User: The target is a pyridoxamine 5'-phosphate oxidase N-terminal domain-containing protein from Chloroflexota: MIFLSKEKHAVGKYMPTEKKYSYQELRQIAEKFLINHKLGVLATGRKNGTAQQSLVSYTYDGSDVLITASESTAKIKNIRKNPGVSFAVWKDETCVVVYGEAKLLQGKNAENYLGHALNPGLQPGERTLIVLKPTTWRWARITG

The starting design is a 64-residue minibinder: MSNFADLTPEEREELRSALASSARQIAEMLRNDPNMSPEIRRELEEQHRSTMRMLEKLEEEARQ

Modelled complex:
Amino acid sequence: MIFLSKEKHAVGKYMPTEKKYSYQELRQIAEKFLINHKLGVLATGRKNGTAQQSLVSYTYDGSDVLITASESTAKIKNIRKNPGVSFAVWKDETCVVVYGEAKLLQGKNAENYLGHALNPGLQPGERTLIVLKPTTWRWARITG
Amino acid sequence: MSNFADLTPEEREELRSALASSARQIAEMLRNDPNMSPEIRRELEEQHRSTMRMLEKLEEEARQ
């Protein structure tokens, strides 16, 4: 062993940086974050190019973000015309944002996709399932 | 994942807007639902505090 290499002075000289995860590993961490939370904000595009933002309950099934909404809401109308959406979930200092395109499923198609009935709204059949397939993921710490 | 730089300036502004919108919506829900269960109320109050804390931190970063 080399004498000079035995000294342990500065912590972190050999430390892996904060970038020690592959994209796949970061994706898995972000996916677990989505699984463990219940609320997020869905942003949809209006015709004039501005965003409409809604706080929604969601489920992440390991592939897709699933949101049930009333057919008459602005978010459903916006998605029918512009399927590009973003979805943000946060807790404490951690934030996950996903981007993708949303599909809309109704009735039996939605129930077949879920493997169960939609949660009831005001009336049966007025609920629409938003299926967001994430294509772009962001993970961030917001610490000040 | 500890890299805050993964969000662009535009994505930061979108997040700030989403946080502000969520804080308003949560406050409205807490104010307007007299039949809300205590469990749901506690969850929403926690989410509101987390939302306001993240807003404050985003604003601190923007001042620098």

Where does it sit?

Reply: Its two helices and N-terminal loop lie against the target's strands and neighbouring loops. The target offers hydrophobic side chains, including Val41, Leu55, Trp90 and Val97, alongside polar Gln53 and charged Lys91, Asp92, Glu93 and Arg138. All structures and binding effects here come from computation, not experiment. Each candidate is built on and compared with the incumbent, the best design so far.

User: What does Leu7Phe do?

Reply: Leu7, in the binder's loop, rests against target Val97, Arg138 and Ala140. The candidate is expected to be a weaker binder. The ring trades Ala140 for target Trp139, the pose shifts, and binder Glu11 loses its hydrogen bond to target Tyr99. Accommodating the ring may cost contacts elsewhere.

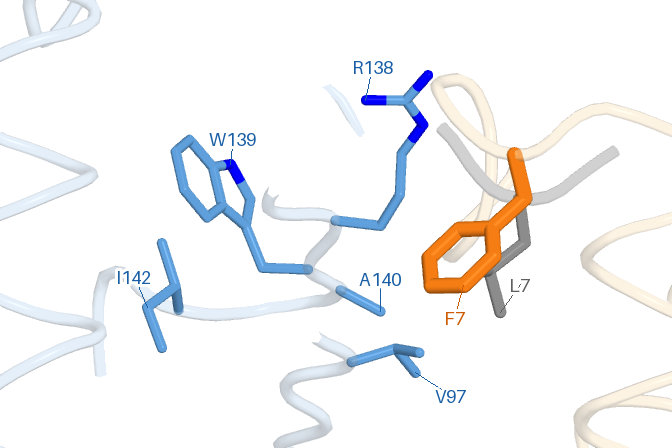
Leu7Phe, old side chain gray and new orange, with target Val97, Arg138, Trp139 and Ala140 in blue. Each close-up shows one of several predicted models, with close polar atoms joined by dashes; only those that persist from model to model count as bonds in the text.

User: And Ala18Asn + Gln47Leu?

Reply: Ala18, in the first helix, touches target Val41; Gln47, in the second, touches target Leu39. A much weaker binder is expected. No reliable pose emerges, so contacts cannot explain why.

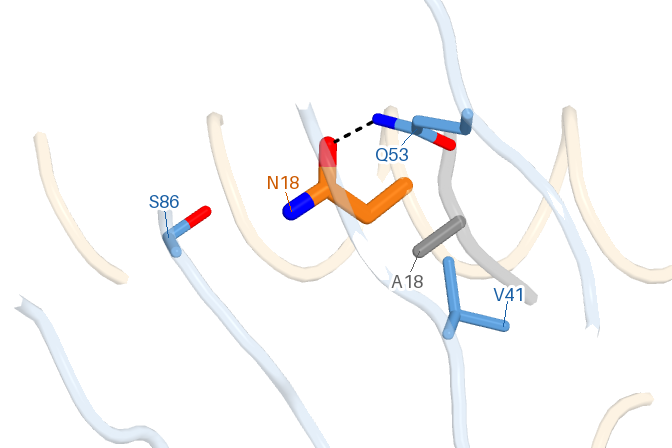
Ala18Asn with target Val41, Gln53 and Ser86.

User: What about Leu7Phe + Glu46Arg?

Reply: Leu7 lies on target Val97, Arg138 and Ala140, while Glu46, in the second helix, grazes target Lys91. This pair is expected to make a weaker binder. Phe7 misses Ala140, the pose moves, and binder Glu43 loses its salt bridge to target Lys38. Arg46 also puts positive charge near Lys91, which may contribute.

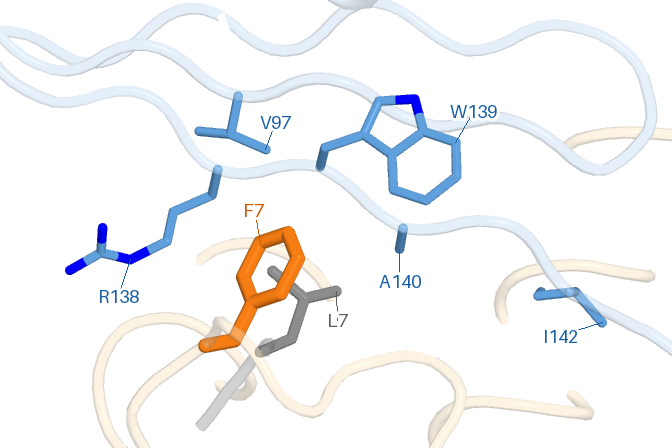
Leu7Phe with target Val97, Arg138 and Ala140.

User: How does Gln47Leu + Met54Leu fare?

Reply: Gln47 meets target Leu39, and Met54, further along the second helix, nestles among target Trp90, Glu93, Thr94, Cys95 and Ile142. The result is expected to be a far weaker binder. Leu47 adds contact with Trp90, but Leu54 exchanges Thr94 and Cys95 for target Asp92. Branched leucine may fit less well than flexible methionine, though neither swap is isolated.

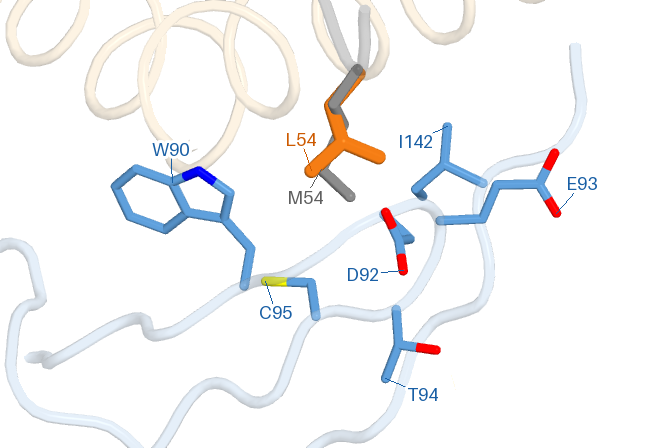
Met54Leu with target Trp90, Glu93, Thr94 and Cys95.

User: And Asp6Phe?

Reply: Asp6, in the loop, hydrogen-bonds through its backbone to target Arg138. The swap is expected to give a much weaker binder. Phe6 lies against target Trp139 in a shifted pose, and binder Leu7 leaves target Ala140. The ring may draw the loop into a poorer arrangement.

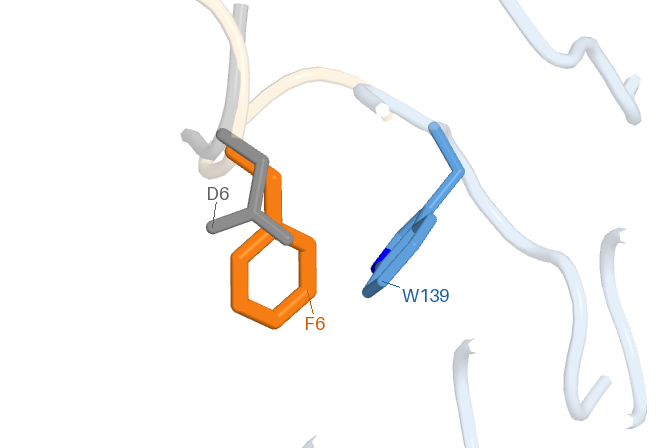
Asp6Phe with target Trp139.

User: What happens with Asn3Pro?

Reply: Asn3, also in the loop, has no lasting contact with the target. A far weaker binder is expected, and its placement is uncertain. Proline restricts the backbone and might exclude a useful loop shape.

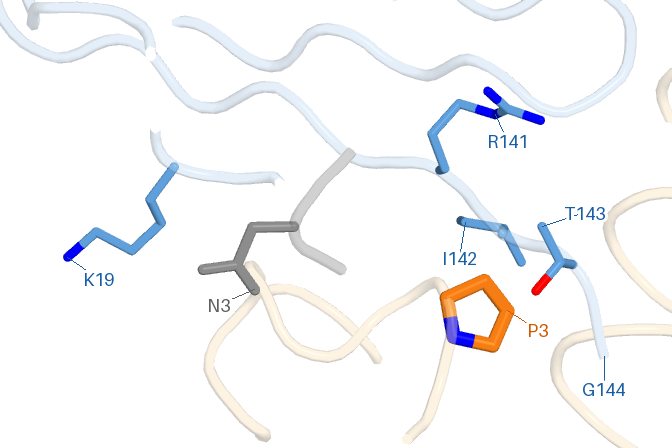
Asn3Pro laid onto the earlier design's pose, with target Arg141, Ile142 and Thr143.

User: What about Met1His + Leu7Phe?

Reply: Met1 has no regular target partner, and Leu7 touches target Val97, Arg138 and Ala140. This candidate is expected to be a stronger binder, and both swaps carry forward. Phe7 contacts target Val97, Arg138 and Trp139. As the pose shifts, binder Ser50 meets target Lys91 and binder Arg53 forms a salt bridge with target Asp92. Since Leu7Phe alone loses ground, His1 makes the difference here, but it has no stable target contact to explain how.

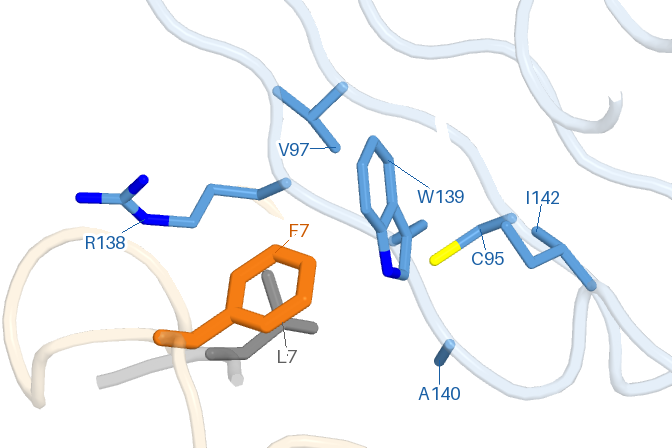
Leu7Phe with target Cys95, Val97, Arg138 and Trp139.

User: And Glu11Pro + Met54Gln?

Reply: Glu11, in the first helix, touches target Tyr99 and forms a salt bridge with target Arg138. Met54 sits among target Trp90, Glu93, Thr94 and Cys95. The expectation is a much weaker binder, with no dependable pose. Proline removes a charge and can distort a helix, while glutamine makes a hydrophobic contact polar. Either could be responsible.

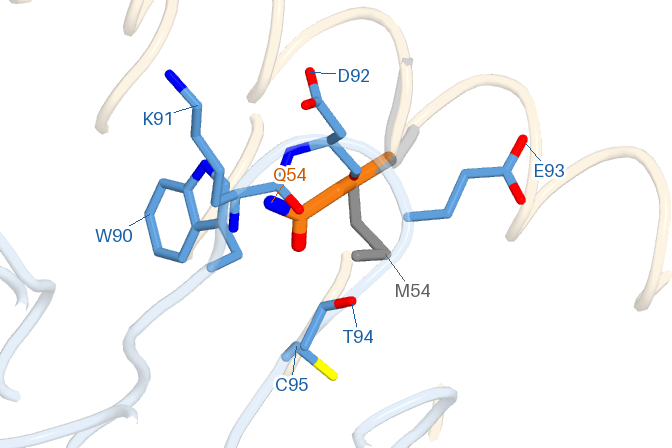
Met54Gln laid onto the earlier design's pose, with target Trp90, Glu93 and Cys95.

User: How about Ser17His + Gln25Tyr?

Reply: Both make hydrogen bonds from the first helix, Ser17 to target Gln53 and Gln25 to the backbone of target Leu55. Together the swaps are expected to yield a weaker binder. His17 keeps its bond, whereas Tyr25 merely leans on Leu55. Losing the backbone bond may outweigh the added packing.

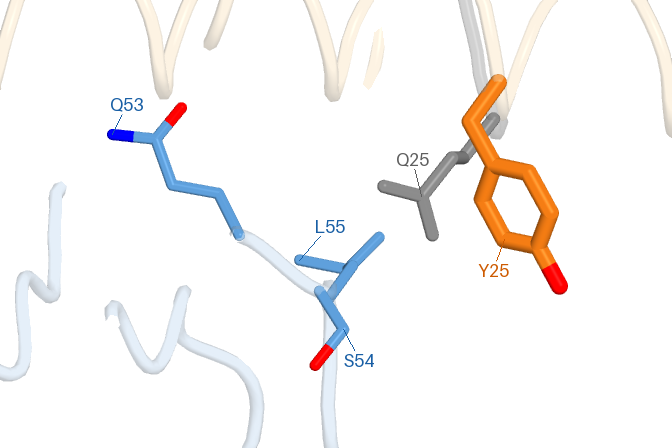
Gln25Tyr with target Gln53, Ser54 and Leu55.

User: What does Glu46Ser + Met54Glu do?

Reply: In this incumbent, Glu46 forms a salt bridge with target Lys91, and Met54 contacts target Trp90, Glu93, Thr94 and Cys95. The candidate is expected to be a far weaker binder. Ser46 hydrogen-bonds to Lys91. Glu54 gains a salt bridge to target Arg141 but leaves Trp90, Thr94 and Cys95. The new charge pair probably cannot repay the lost packing and the old bridge.

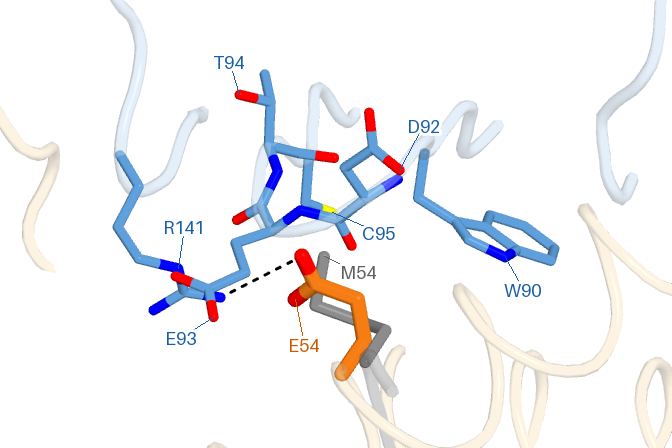
Met54Glu with target Trp90, Glu93, Cys95 and Arg141.

User: And Glu14Ile + Ser50Trp?

Reply: Glu14, in the first helix, hydrogen-bonds to target Ser86 and, through its backbone, to target Gln53. Ser50, in the second, touches target Lys91 and bonds to the backbone of target Asp92. A much weaker binder is expected. Ile14 only brushes its partners, and Trp50 keeps contact without the bond. The missing hydrogen bonds are a likely cause.

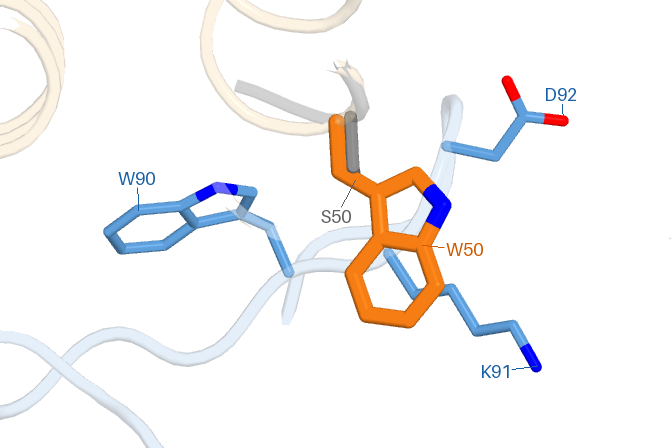
Ser50Trp with target Trp90, Lys91 and Asp92.

User: What about Ser22Val?

Reply: Ser22, in the first helix, touches target Trp90. With valine, the design is expected to be a stronger binder and becomes the incumbent. Val22 reaches target Val41 and Leu55 as well as Trp90, while binder Ala18 and Ser21 settle against target Gln53. A compact nonpolar side chain probably suits this hydrophobic patch better than a hydroxyl, which is costly to take out of water.

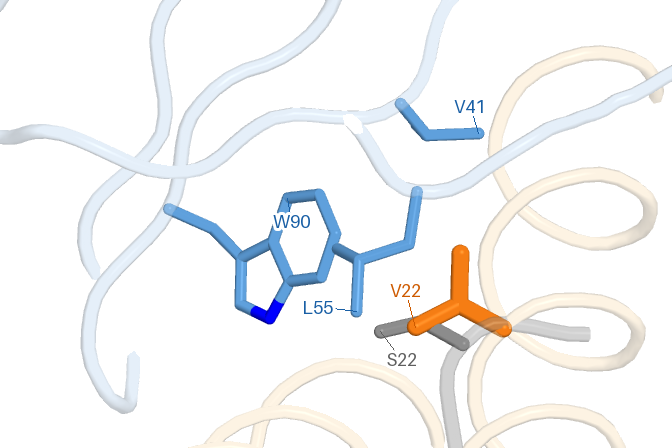
Ser22Val with target Val41, Leu55 and Trp90.

User: How does Glu46Arg + Thr51Ala fare?

Reply: Glu46 now has no persistent target contact. Thr51, on the same helix, rests on target Trp90 and hydrogen-bonds to it. This one is expected to be a weaker binder. Ala51 still touches Trp90 but loses the bond, and Arg46 approaches the like-charged target Lys91. Either change might matter.

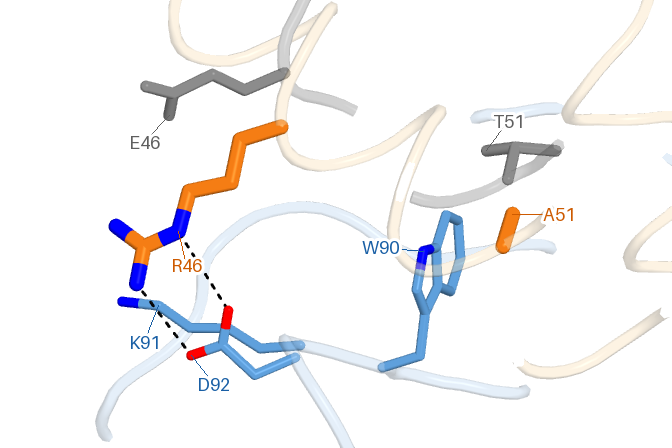
Thr51Ala and Glu46Arg with target Trp90, Lys91 and Asp92.

User: And Glu46Arg alone?

Reply: Again, Glu46 starts without a steady partner. The swap is expected to produce a far weaker binder. Arg46 has no steady partner either, so the contacts leave this unexplained. The drop is larger without Thr51Ala, which cautions against blaming that swap for the previous result.

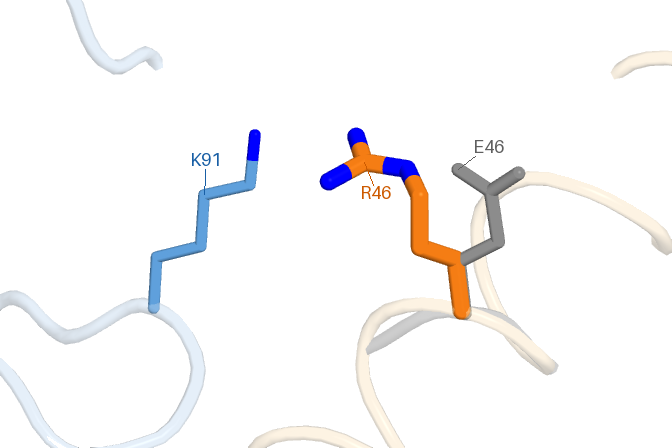
Glu46Arg with target Lys91.

User: What about Ala18Asn + Glu46Arg?

Reply: Ala18 lies against target Val41 and Gln53, while Glu46 makes no lasting contact. Here a much weaker binder is expected. Asn18 adds a hydrogen bond to Gln53 and Arg46 stays unengaged, but binder Met54 leaves target Trp90, and binder Arg53 stops packing against target Asp92 and Glu93. The second helix may be less well seated.

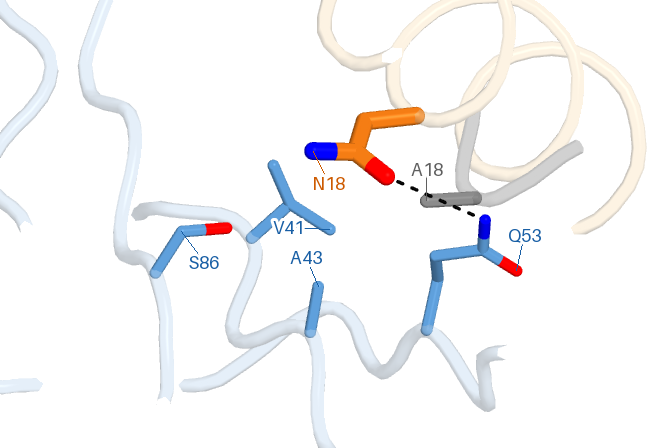
Ala18Asn with target Val41, Ala43, Gln53 and Ser86.

User: And Ala18Asn + Gln47Leu on this incumbent?

Reply: Ala18 touches target Val41 and Gln53, and Gln47 touches target Leu39 and Trp90. The pair is expected to make a far weaker binder. Asn18 bonds to Gln53, and Leu47 moves from Leu39 to target Leu55. Binder Val22 loses its contact with Leu55, and binder Ser17 and Gln25 lose their bonds to Gln53 and Leu55 respectively, suggesting a disturbed first helix.

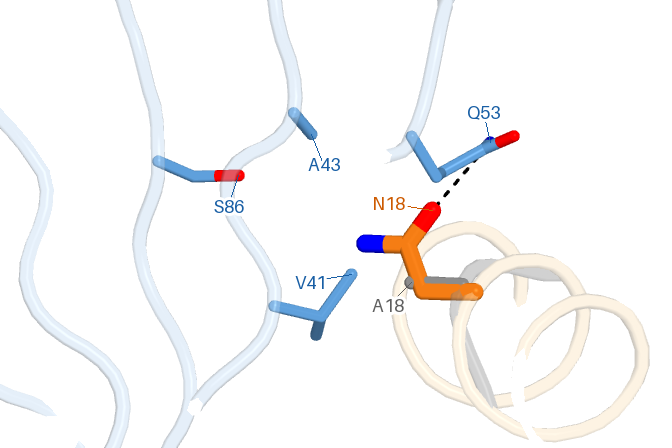
Ala18Asn beside target Val41, Ala43 and Gln53.

User: What does Ala18Asn do by itself?

Reply: Ala18 again rests on target Val41 and Gln53. The candidate is expected to be a weaker binder. Asn18 keeps both contacts and bonds to Gln53, but binder Ser17 loses its own bond there. Asparagine seems to trade one bond for another while placing a larger polar group beside Val41. The drop is milder than with Gln47Leu or Glu46Arg added, so each appears to carry a further cost.

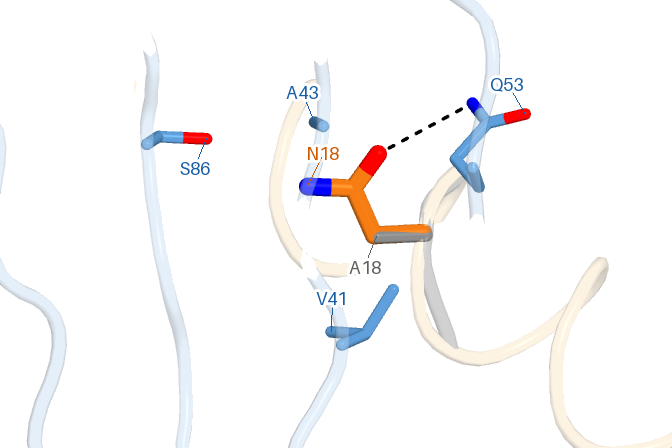
Ala18Asn near target Val41, Gln53 and Ser86.

User: How about Phe7Ala + Lys57Glu?

Reply: Phe7 covers target Val97, Arg138 and Trp139. Lys57, in the second helix, touches target Glu93 and lies near the like-charged target Arg141. A much weaker binder is expected. Ala7 only skims Arg138, and binder Asp6 loses its backbone bond there. Glu57 pairs with Arg141 but brings negative charge near Glu93. Lost loop packing is a plausible cause, though the swaps are not separated.

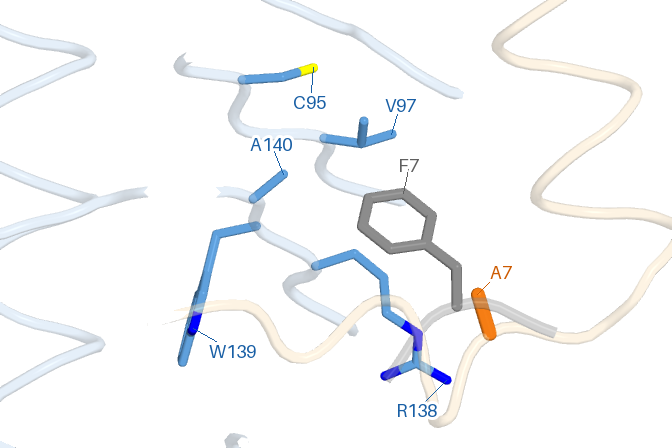
Phe7Ala with target Val97, Arg138 and Trp139.

User: Which design comes out best?

Reply: The incumbent carrying Met1His + Leu7Phe + Ser22Val, which has a confidently predicted interface and is expected to be a much stronger binder than the start: HSNFADFTPEEREELRSALASVARQIAEMLRNDPNMSPEIRRELEEQHRSTMRMLEKLEEEARQ

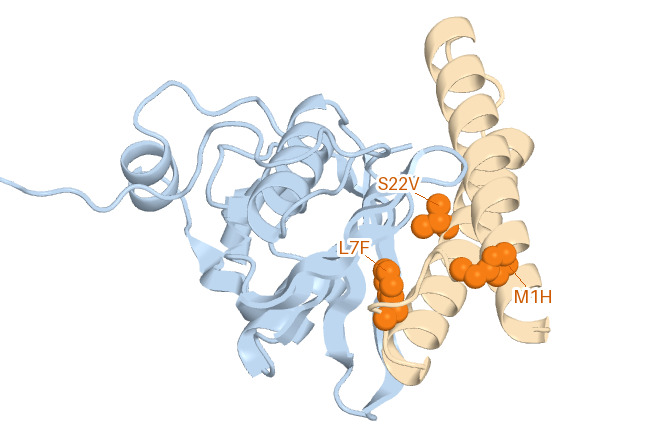
The final complex, target pale blue and binder pale orange, with side chains that differ from the start as orange spheres.

User: What does this target want from a binder?

Reply: The predictions favor hydrophobic packing around target Val41, Leu55 and Trp90, supplied by a compact valine at binder position 22, a small alanine at 18 and a flexible methionine at 54. In the loop, they favor a large hydrophobic residue at 7 against target Val97 and Arg138, although phenylalanine beats leucine only alongside His1.

Around that packing, the favored design keeps polar partners: binder Glu11 for target Arg138, Ser17 for target Gln53, Gln25 for the backbone of target Leu55, and Ser50 for the backbone of target Asp92. It also keeps Gln47 against target Leu39. The evidence for these positions, and for Met54, comes from paired swaps.

The predictions argue against proline at binder position 3, phenylalanine at 6, asparagine at 18 and arginine at 46, and more tentatively against trading hydrogen bonds for bulk or hydrophobic packing for a salt bridge.